# Nanobody design against an Acinetobacter alpha/beta hydrolase

The target was an alpha/beta hydrolase from an unclassified Acinetobacter, possibly a single domain of it.

Target sequence: MPWIQKNAPAKVDSKKTVLLGSSLGGLSSAYLALENPNQISHVVPLSGSFWWQNAPTDLPNGMSKIIRDKTSQPKQHWFITANSYESSRNNNELSILETSPIVAADLKSKGHDVHYQSYIGGHSYAVWQVALQDALKHFFVHK

Starting nanobody, numbered sequentially along the chain: QVQLQESGGGLVQPGGSLRLSCAASGTITDDHHFGWYRQAPGKERELVASIGRSDFEYYAESVEGRFTISRDNVKNTLYLQMNSLKPEDTAMYYCRDISRRSWGQGTQVTVSS

All structures and binding outcomes were computed, and none came from measurement.

## 1. R53E/F56M

The starting design served as the parent sequence for the first round, which made two changes in CDR2. The binder's R53 had rested against target S109, while F56 had covered A104, A105 and K108 on the same target helix.

Predicted binding was greatly reduced, and the variant was discarded. It could not be placed reliably on the target, so its contacts were unknown. Reversing the charge at position 53 or giving up the flat ring at 56 might each have been responsible.

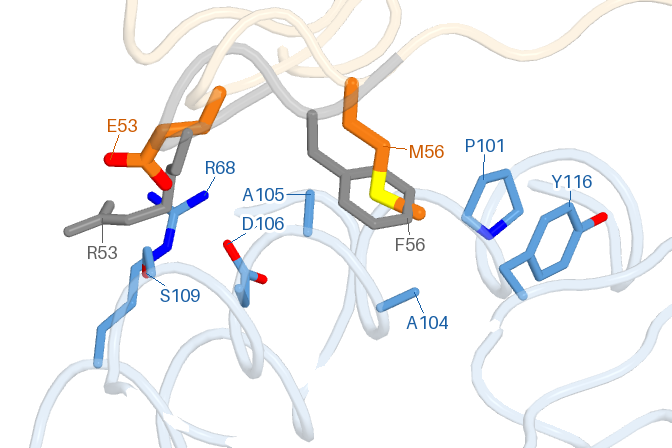
R53E/F56M near target R68, A105, D106 and S109, with old side chains in gray, new ones in orange and target residues in blue. Each close-up shows one of several predicted models, with close polar atoms joined by dashes; the text goes by what most predictions agree on, which may be fewer bonds.

## 2. R96H/S99R

In CDR3, R96 had formed salt bridges with target E93 and E98, and S99 had grazed the target stretch from T57 to P60.

The calculation strongly disfavored this pair, which was not kept. No dependable binding geometry emerged. Histidine is shorter than arginine and mostly neutral, so it would probably fail to sustain the salt bridges, although crowding by the new arginine at 99 was another possibility.

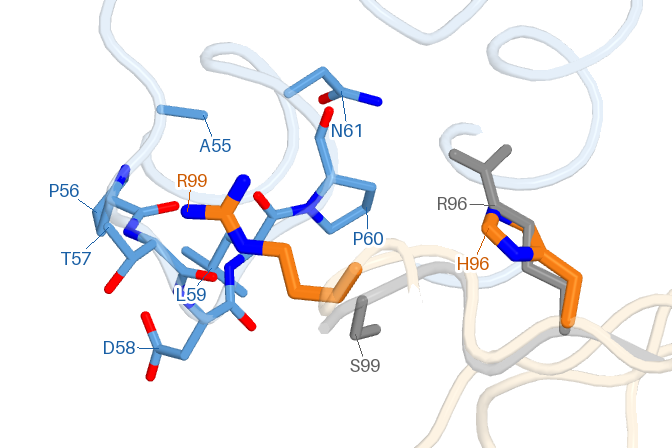
R96H/S99R laid onto the earlier design's pose, beside target T57, D58, L59 and P60.

## 3. S54T

This change added a methyl group to the binder's S54, which had only brushed target S109.

Predicted binding was essentially unchanged, and the parent sequence was retained. T54 made no persistent contact. Elsewhere, binder D55 formed a salt bridge with target K108, and binder Y58 reached target L97 and S118. Meanwhile, binder H33 lost its contact with target P60 and its hydrogen bond to D106, and binder Y37 stopped packing against target E98. These gains and losses may have cancelled.

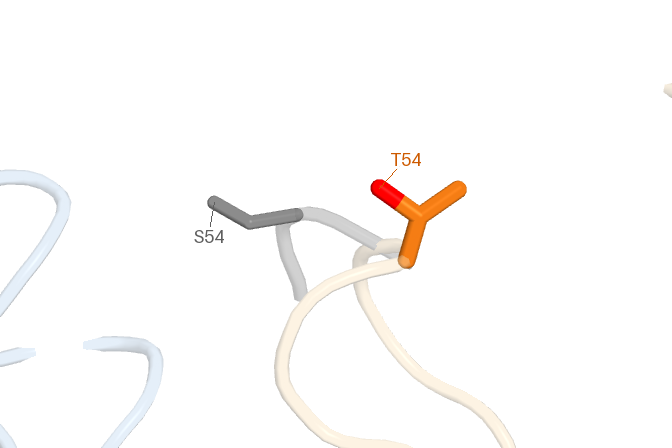
S54T with the old binder laid onto the new pose, where no target residue is close enough to be drawn.

## 4. H33D/S54Q

In CDR1, H33 had lain against target P60 and I102 and hydrogen-bonded to D106. Its replacement was combined with a longer side chain at binder position 54, on the fringe of target S109.

The variant underperformed in silico and was dropped. Its position on the target was uncertain. An aspartate at 33 would offer less packing surface and could repel target D106, but the glutamine's contribution could not be separated from this.

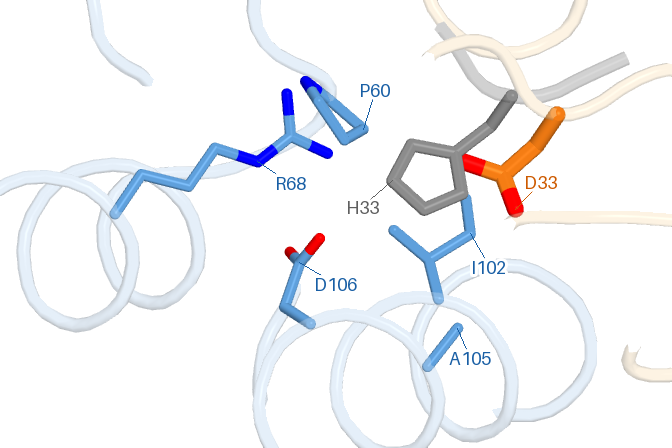
H33D among target P60, R68, I102 and D106.

## 5. R101G

The binder's R101 had hydrogen-bonded to the backbone of target T57 and L59, and had both packed against and formed a salt bridge with target E93.

Removing this side chain was predicted to destabilize the complex severely, so the arginine stayed. The model found no convincing arrangement of the two proteins. Glycine lacks arginine's charge and reach and also loosens the backbone, so CDR3 may have lost both an anchor and some of its shape.

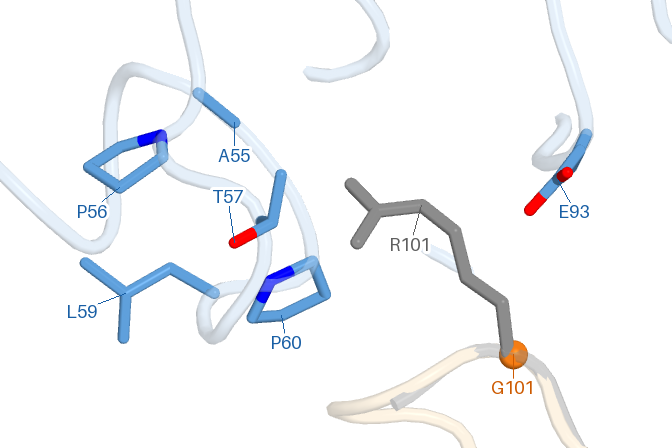
R101G laid onto the earlier design's pose, near target T57, L59 and E93.

## 6. F56L

Here the binder's F56, which had lain across target A104, A105 and K108, was changed on its own.

The leucine variant was a poorer predicted binder and was set aside. It yielded no trustworthy pose. Since leucine is also hydrophobic, the result suggested that shape mattered: a flat ring can cover small alanines and the aliphatic stem of a lysine more evenly than a branched side chain.

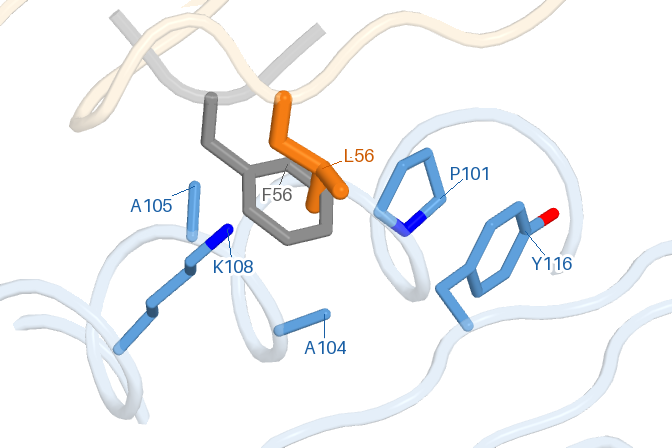
F56L facing target P101, A104, A105, K108 and Y116.

## 7. F56M/R101K

This round replaced the binder's ring over target A104, A105 and K108 with a flexible chain, and substituted lysine for the arginine that had engaged target T57, L59 and E93.

Together the changes sharply reduced predicted binding, and neither was carried forward. The complex was too uncertain for contacts to be assigned. Hydrophobicity at 56 and positive charge at 101 were evidently not sufficient. Lysine lacks arginine's planar array of hydrogen-bond donors, though the methionine might equally have caused the loss.

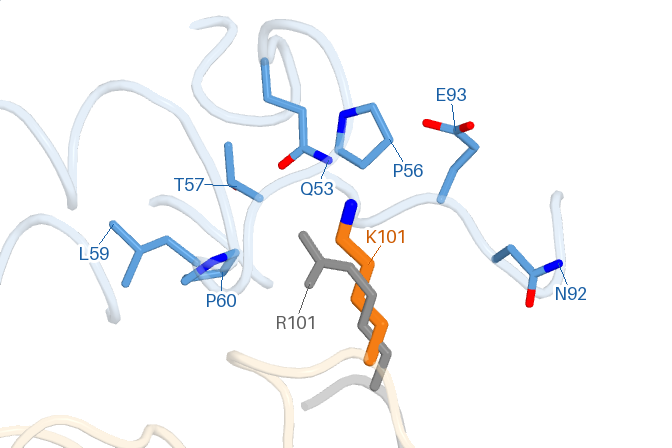
R101K near target T57, L59, N92 and E93.

## 8. R53F/Y58W/S99Y

Aromatic residues were introduced at three binder positions. R53 had contacted target S109, Y58 had packed against target P101 and Y116, and S99 had skimmed target residues T57 to P60.

This variant fell far short of the parent sequence in silico and was rejected. No reliable docking was obtained. The added bulk at 58 or 99 may have exceeded the available room, or the polar surface near position 53 may have suited phenylalanine poorly.

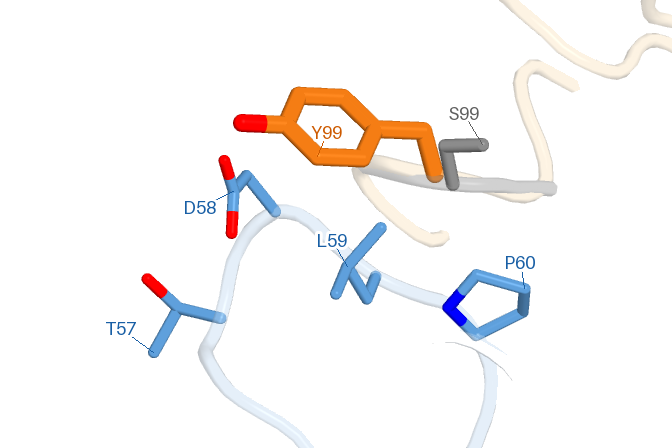
S99Y laid onto the earlier design's pose, next to target T57, D58, L59 and P60.

## 9. R96G/S99R/R101P

These changes rewrote CDR3. R96 had paired with target E93 and E98, R101 had engaged target E93 and the backbone of T57 and L59, and S99 had made only glancing contact.

The combination was heavily disfavored by the calculation, leaving the parent sequence in place. Again the binding mode was unresolved. An arginine at 99 apparently could not stand in for those removed, and glycine and proline may also have reshaped the loop.

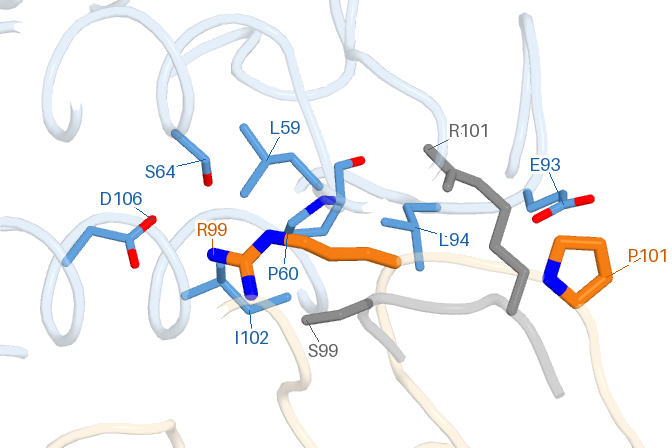
S99R/R101P laid onto the earlier design's pose, near target L59, P60, E93 and L94.

## 10. T29S/H32Q/S54A

Neither T29 nor H32, both in CDR1, had touched the target consistently. The third change removed the hydroxyl from the binder's S54, at the edge of target S109.

Predicted binding improved, and this variant became the parent sequence. S29 and Q32 still had no steady contact, whereas A54 packed against target K108 and S109. Binder F56 exchanged target K108 for P101, binder Y58 gained target L97, and binder R101 lost its interactions with target E93. A small nonpolar side chain at 54 may have let CDR2 settle against the helix, but indirect effects of the CDR1 changes could not be excluded.

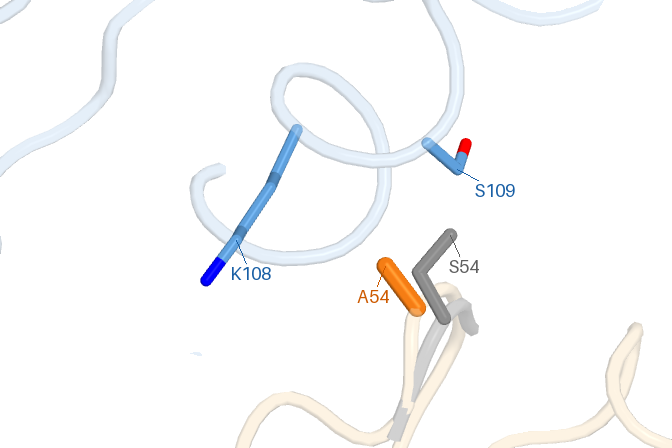
S54A beside target K108 and S109.

## 11. F56W

In the new parent sequence, F56 had contacted target P101, A104, A105 and Y116. This change enlarged its ring.

The tryptophan was predicted to destabilize the complex and was not adopted. W56 kept target A104, A105 and Y116 and reached K108 and V114, but lost P101. The contacts alone did not explain the decline. Taken with F56L, the result suggested that phenylalanine's size and shape suited this patch.

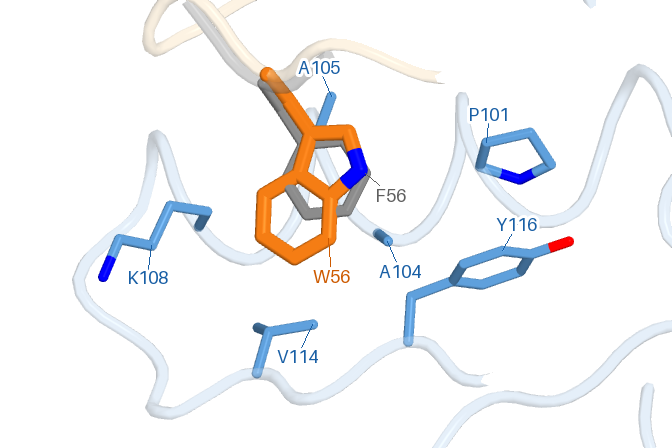
F56W against target P101, A104, A105, K108, V114 and Y116.

## 12. G52L/F56Y/Y58V

Within CDR2, G52 had scarcely reached target A105. F56 had covered target P101, A104, A105 and Y116, and Y58 had lain against target L97, P101 and Y116.

The calculation showed no clear preference, so the parent sequence stood. L52 now packed against target P101, I102 and A105, but Y56 kept only A105 and V58 only P101. Binder A54 also came away from target K108 and S109. The leucine's new hydrophobic packing may have compensated for the contacts surrendered around it.

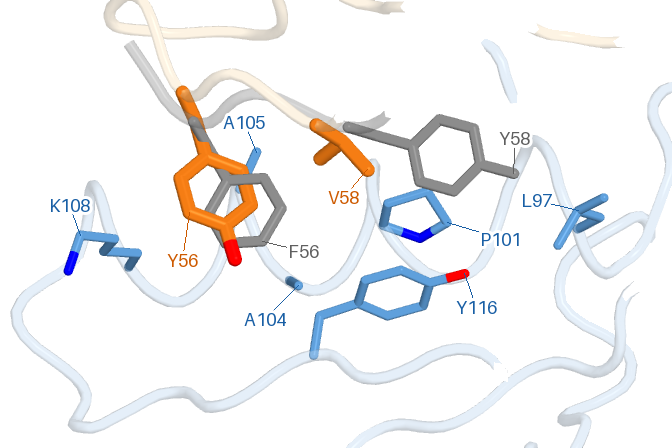
F56Y/Y58V near target L97, P101, A105 and Y116.

## 13. R53I

In the current parent sequence, the binder's R53 had packed against target D106 and S109 and formed a salt bridge with D106.

Isoleucine here gave a poorer predicted binder, and arginine was retained. I53 contacted target A105, D106 and S109, but could not form the salt bridge. Binder H33 gained a hydrogen bond to target R68, while binder A54 lost target K108. Covering an aspartate with hydrocarbon instead of a complementary charge was the likely cost, in keeping with the earlier variants that had lost this arginine.

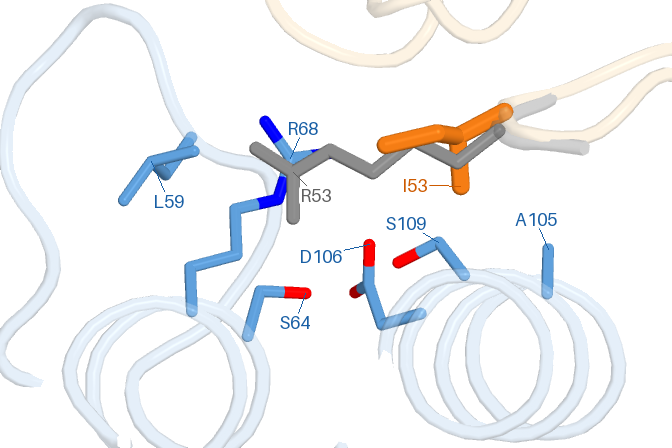
R53I near target R68, A105, D106 and S109.

## 14. Y58A

This change cut the binder's Y58, which had packed against target L97, P101 and Y116, back to a methyl group.

The variant outperformed the parent sequence in silico and replaced it. A58 still touched target P101 and Y116, while binder F56 left P101 and picked up target K108 and V114. Binder H33 switched its hydrogen bond from target D106 to R68, and binder R101 lost its bond to the backbone of target L59. Removing the ring probably allowed CDR2 to seat more comfortably. That reading also fitted the earlier multiple changes, in which valine had been tolerated and tryptophan had accompanied a large loss.

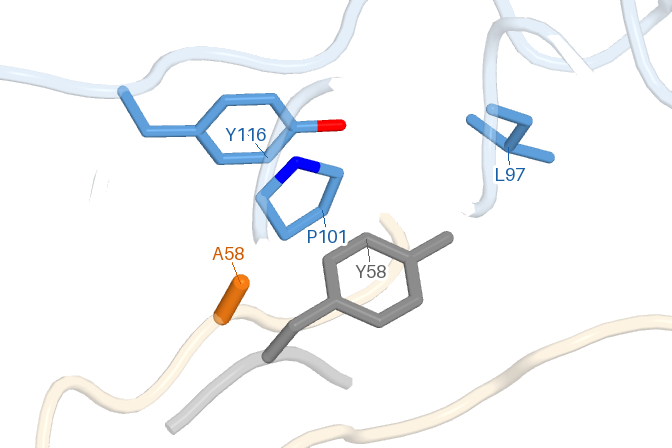
Y58A facing target L97, P101 and Y116.

## 15. S50R/F56Y/Y59N

On the binder, S50 had lightly touched target P101, and F56 had spanned target A104, A105, K108, V114 and Y116. Y59 had made a backbone hydrogen bond to target S118.

Predicted binding dropped steeply, and the changes were abandoned. No credible pose remained to inspect. A long, charged arginine may not have fitted beside target P101. Tyrosine at 56 had appeared in round 12 without a net loss, but among different neighbors, so the cause stayed uncertain.

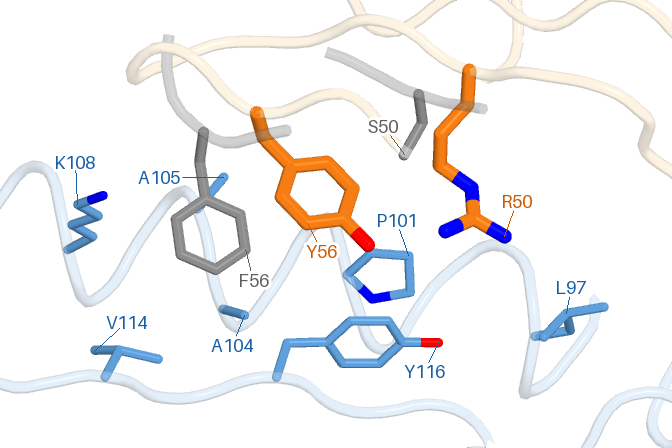
S50R/F56Y near target L97, P101, A105 and Y116.

## 16. H33R/Y59L

The binder's H33 had packed against target I102 and hydrogen-bonded to R68, while Y59 had supplied the backbone hydrogen bond to target S118.

This pair was predicted to destabilize the complex greatly and was not retained. The nanobody's placement was unreliable. Arginine at 33 could have crowded the site or repelled target R68. Leucine could in principle preserve a backbone bond, but losing the tyrosine ring might have disturbed the nanobody's own packing.

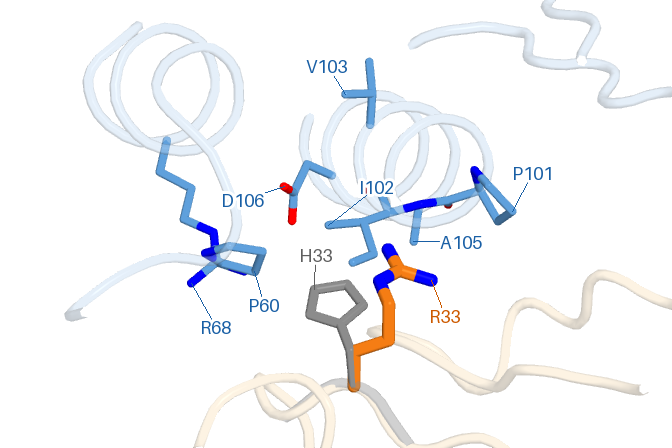
H33R laid onto the earlier design's pose, near target R68, I102 and D106.

## 17. F34M/I98V

The binder's F34, in CDR1, had made no lasting target contact, and I98, in CDR3, had packed against target L94.

The calculation favored this variant, and both changes were kept. V98 maintained the contact with target L94, M34 remained outside the interface, and binder H33 lost its hydrogen bond to target R68. The contacts offered no evident explanation; a subtle repacking within the nanobody was possible.

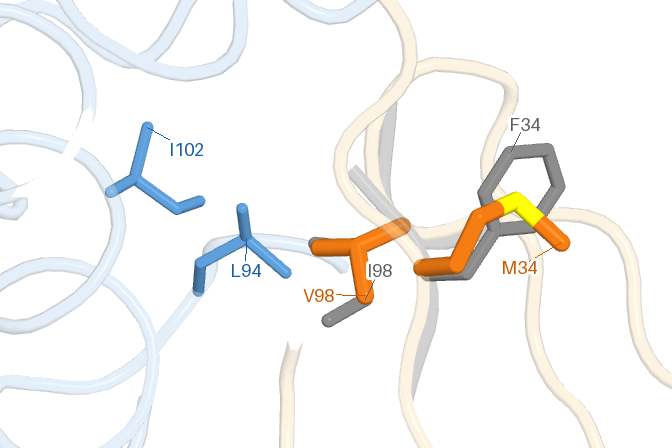
F34M/I98V with target L94 and I102.

## The best design and the preferences of the target

The best design came from round 17 and carried T29S/H32Q/F34M/S54A/Y58A/I98V. It was a far better predicted binder than the starting nanobody, and its interface was modelled with confidence.

Final sequence: QVQLQESGGGLVQPGGSLRLSCAASGTISDDQHMGWYRQAPGKERELVASIGRADFEAYAESVEGRFTISRDNVKNTLYLQMNSLKPEDTAMYYCRDVSRRSWGQGTQVTVSS

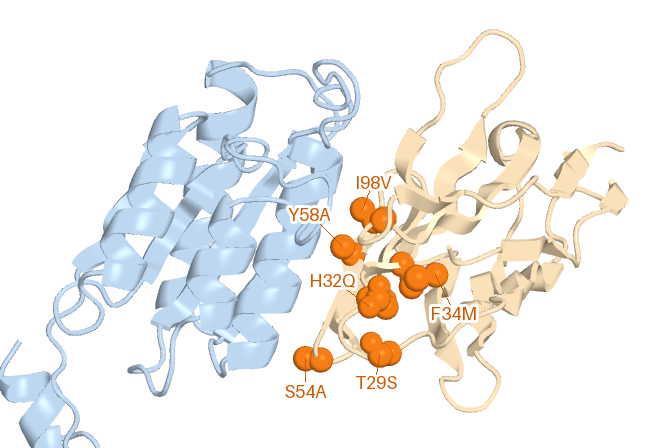
The whole final complex, with the target in pale blue, the binder in pale orange and the side chains that differ from the start as orange spheres.

The predictions favored close packing along the target helix that runs through P101 to S109. Binder F56 covered target A104, A105 and K108 and reached V114 and Y116, outperforming both leucine and tryptophan. Small residues flanked it: A58 against target P101 and Y116, and A54 against target K108 and S109. Of these two alanines, only A58 was tested alone. Binder H33 lay on target P101 and I102, and V98 provided a compact hydrophobic partner for target L94.

Polar interactions surrounded this center. Target E98 received a salt bridge from binder R96, a hydrogen bond from framework Y37, and packing from Y37 and L47. Binder Y59 and E61 made backbone hydrogen bonds to target S118, and E61 also rested on I120. Arginine remained the preferred residue at binder position 53, although it finally lay against target S109 and the like-charged R68. Every variant lacking binder R101 was strongly disfavored, even though this residue had no steady contact in the final model.

The predictions therefore argued against removing the binder's arginines at 53, 96 and 101, resizing the ring at 56, or placing bulk at 58. More tentatively, because these changes were only tested in combination, they disfavored charged residues at 33, large ones at 50 and 99, and replacement of Y59.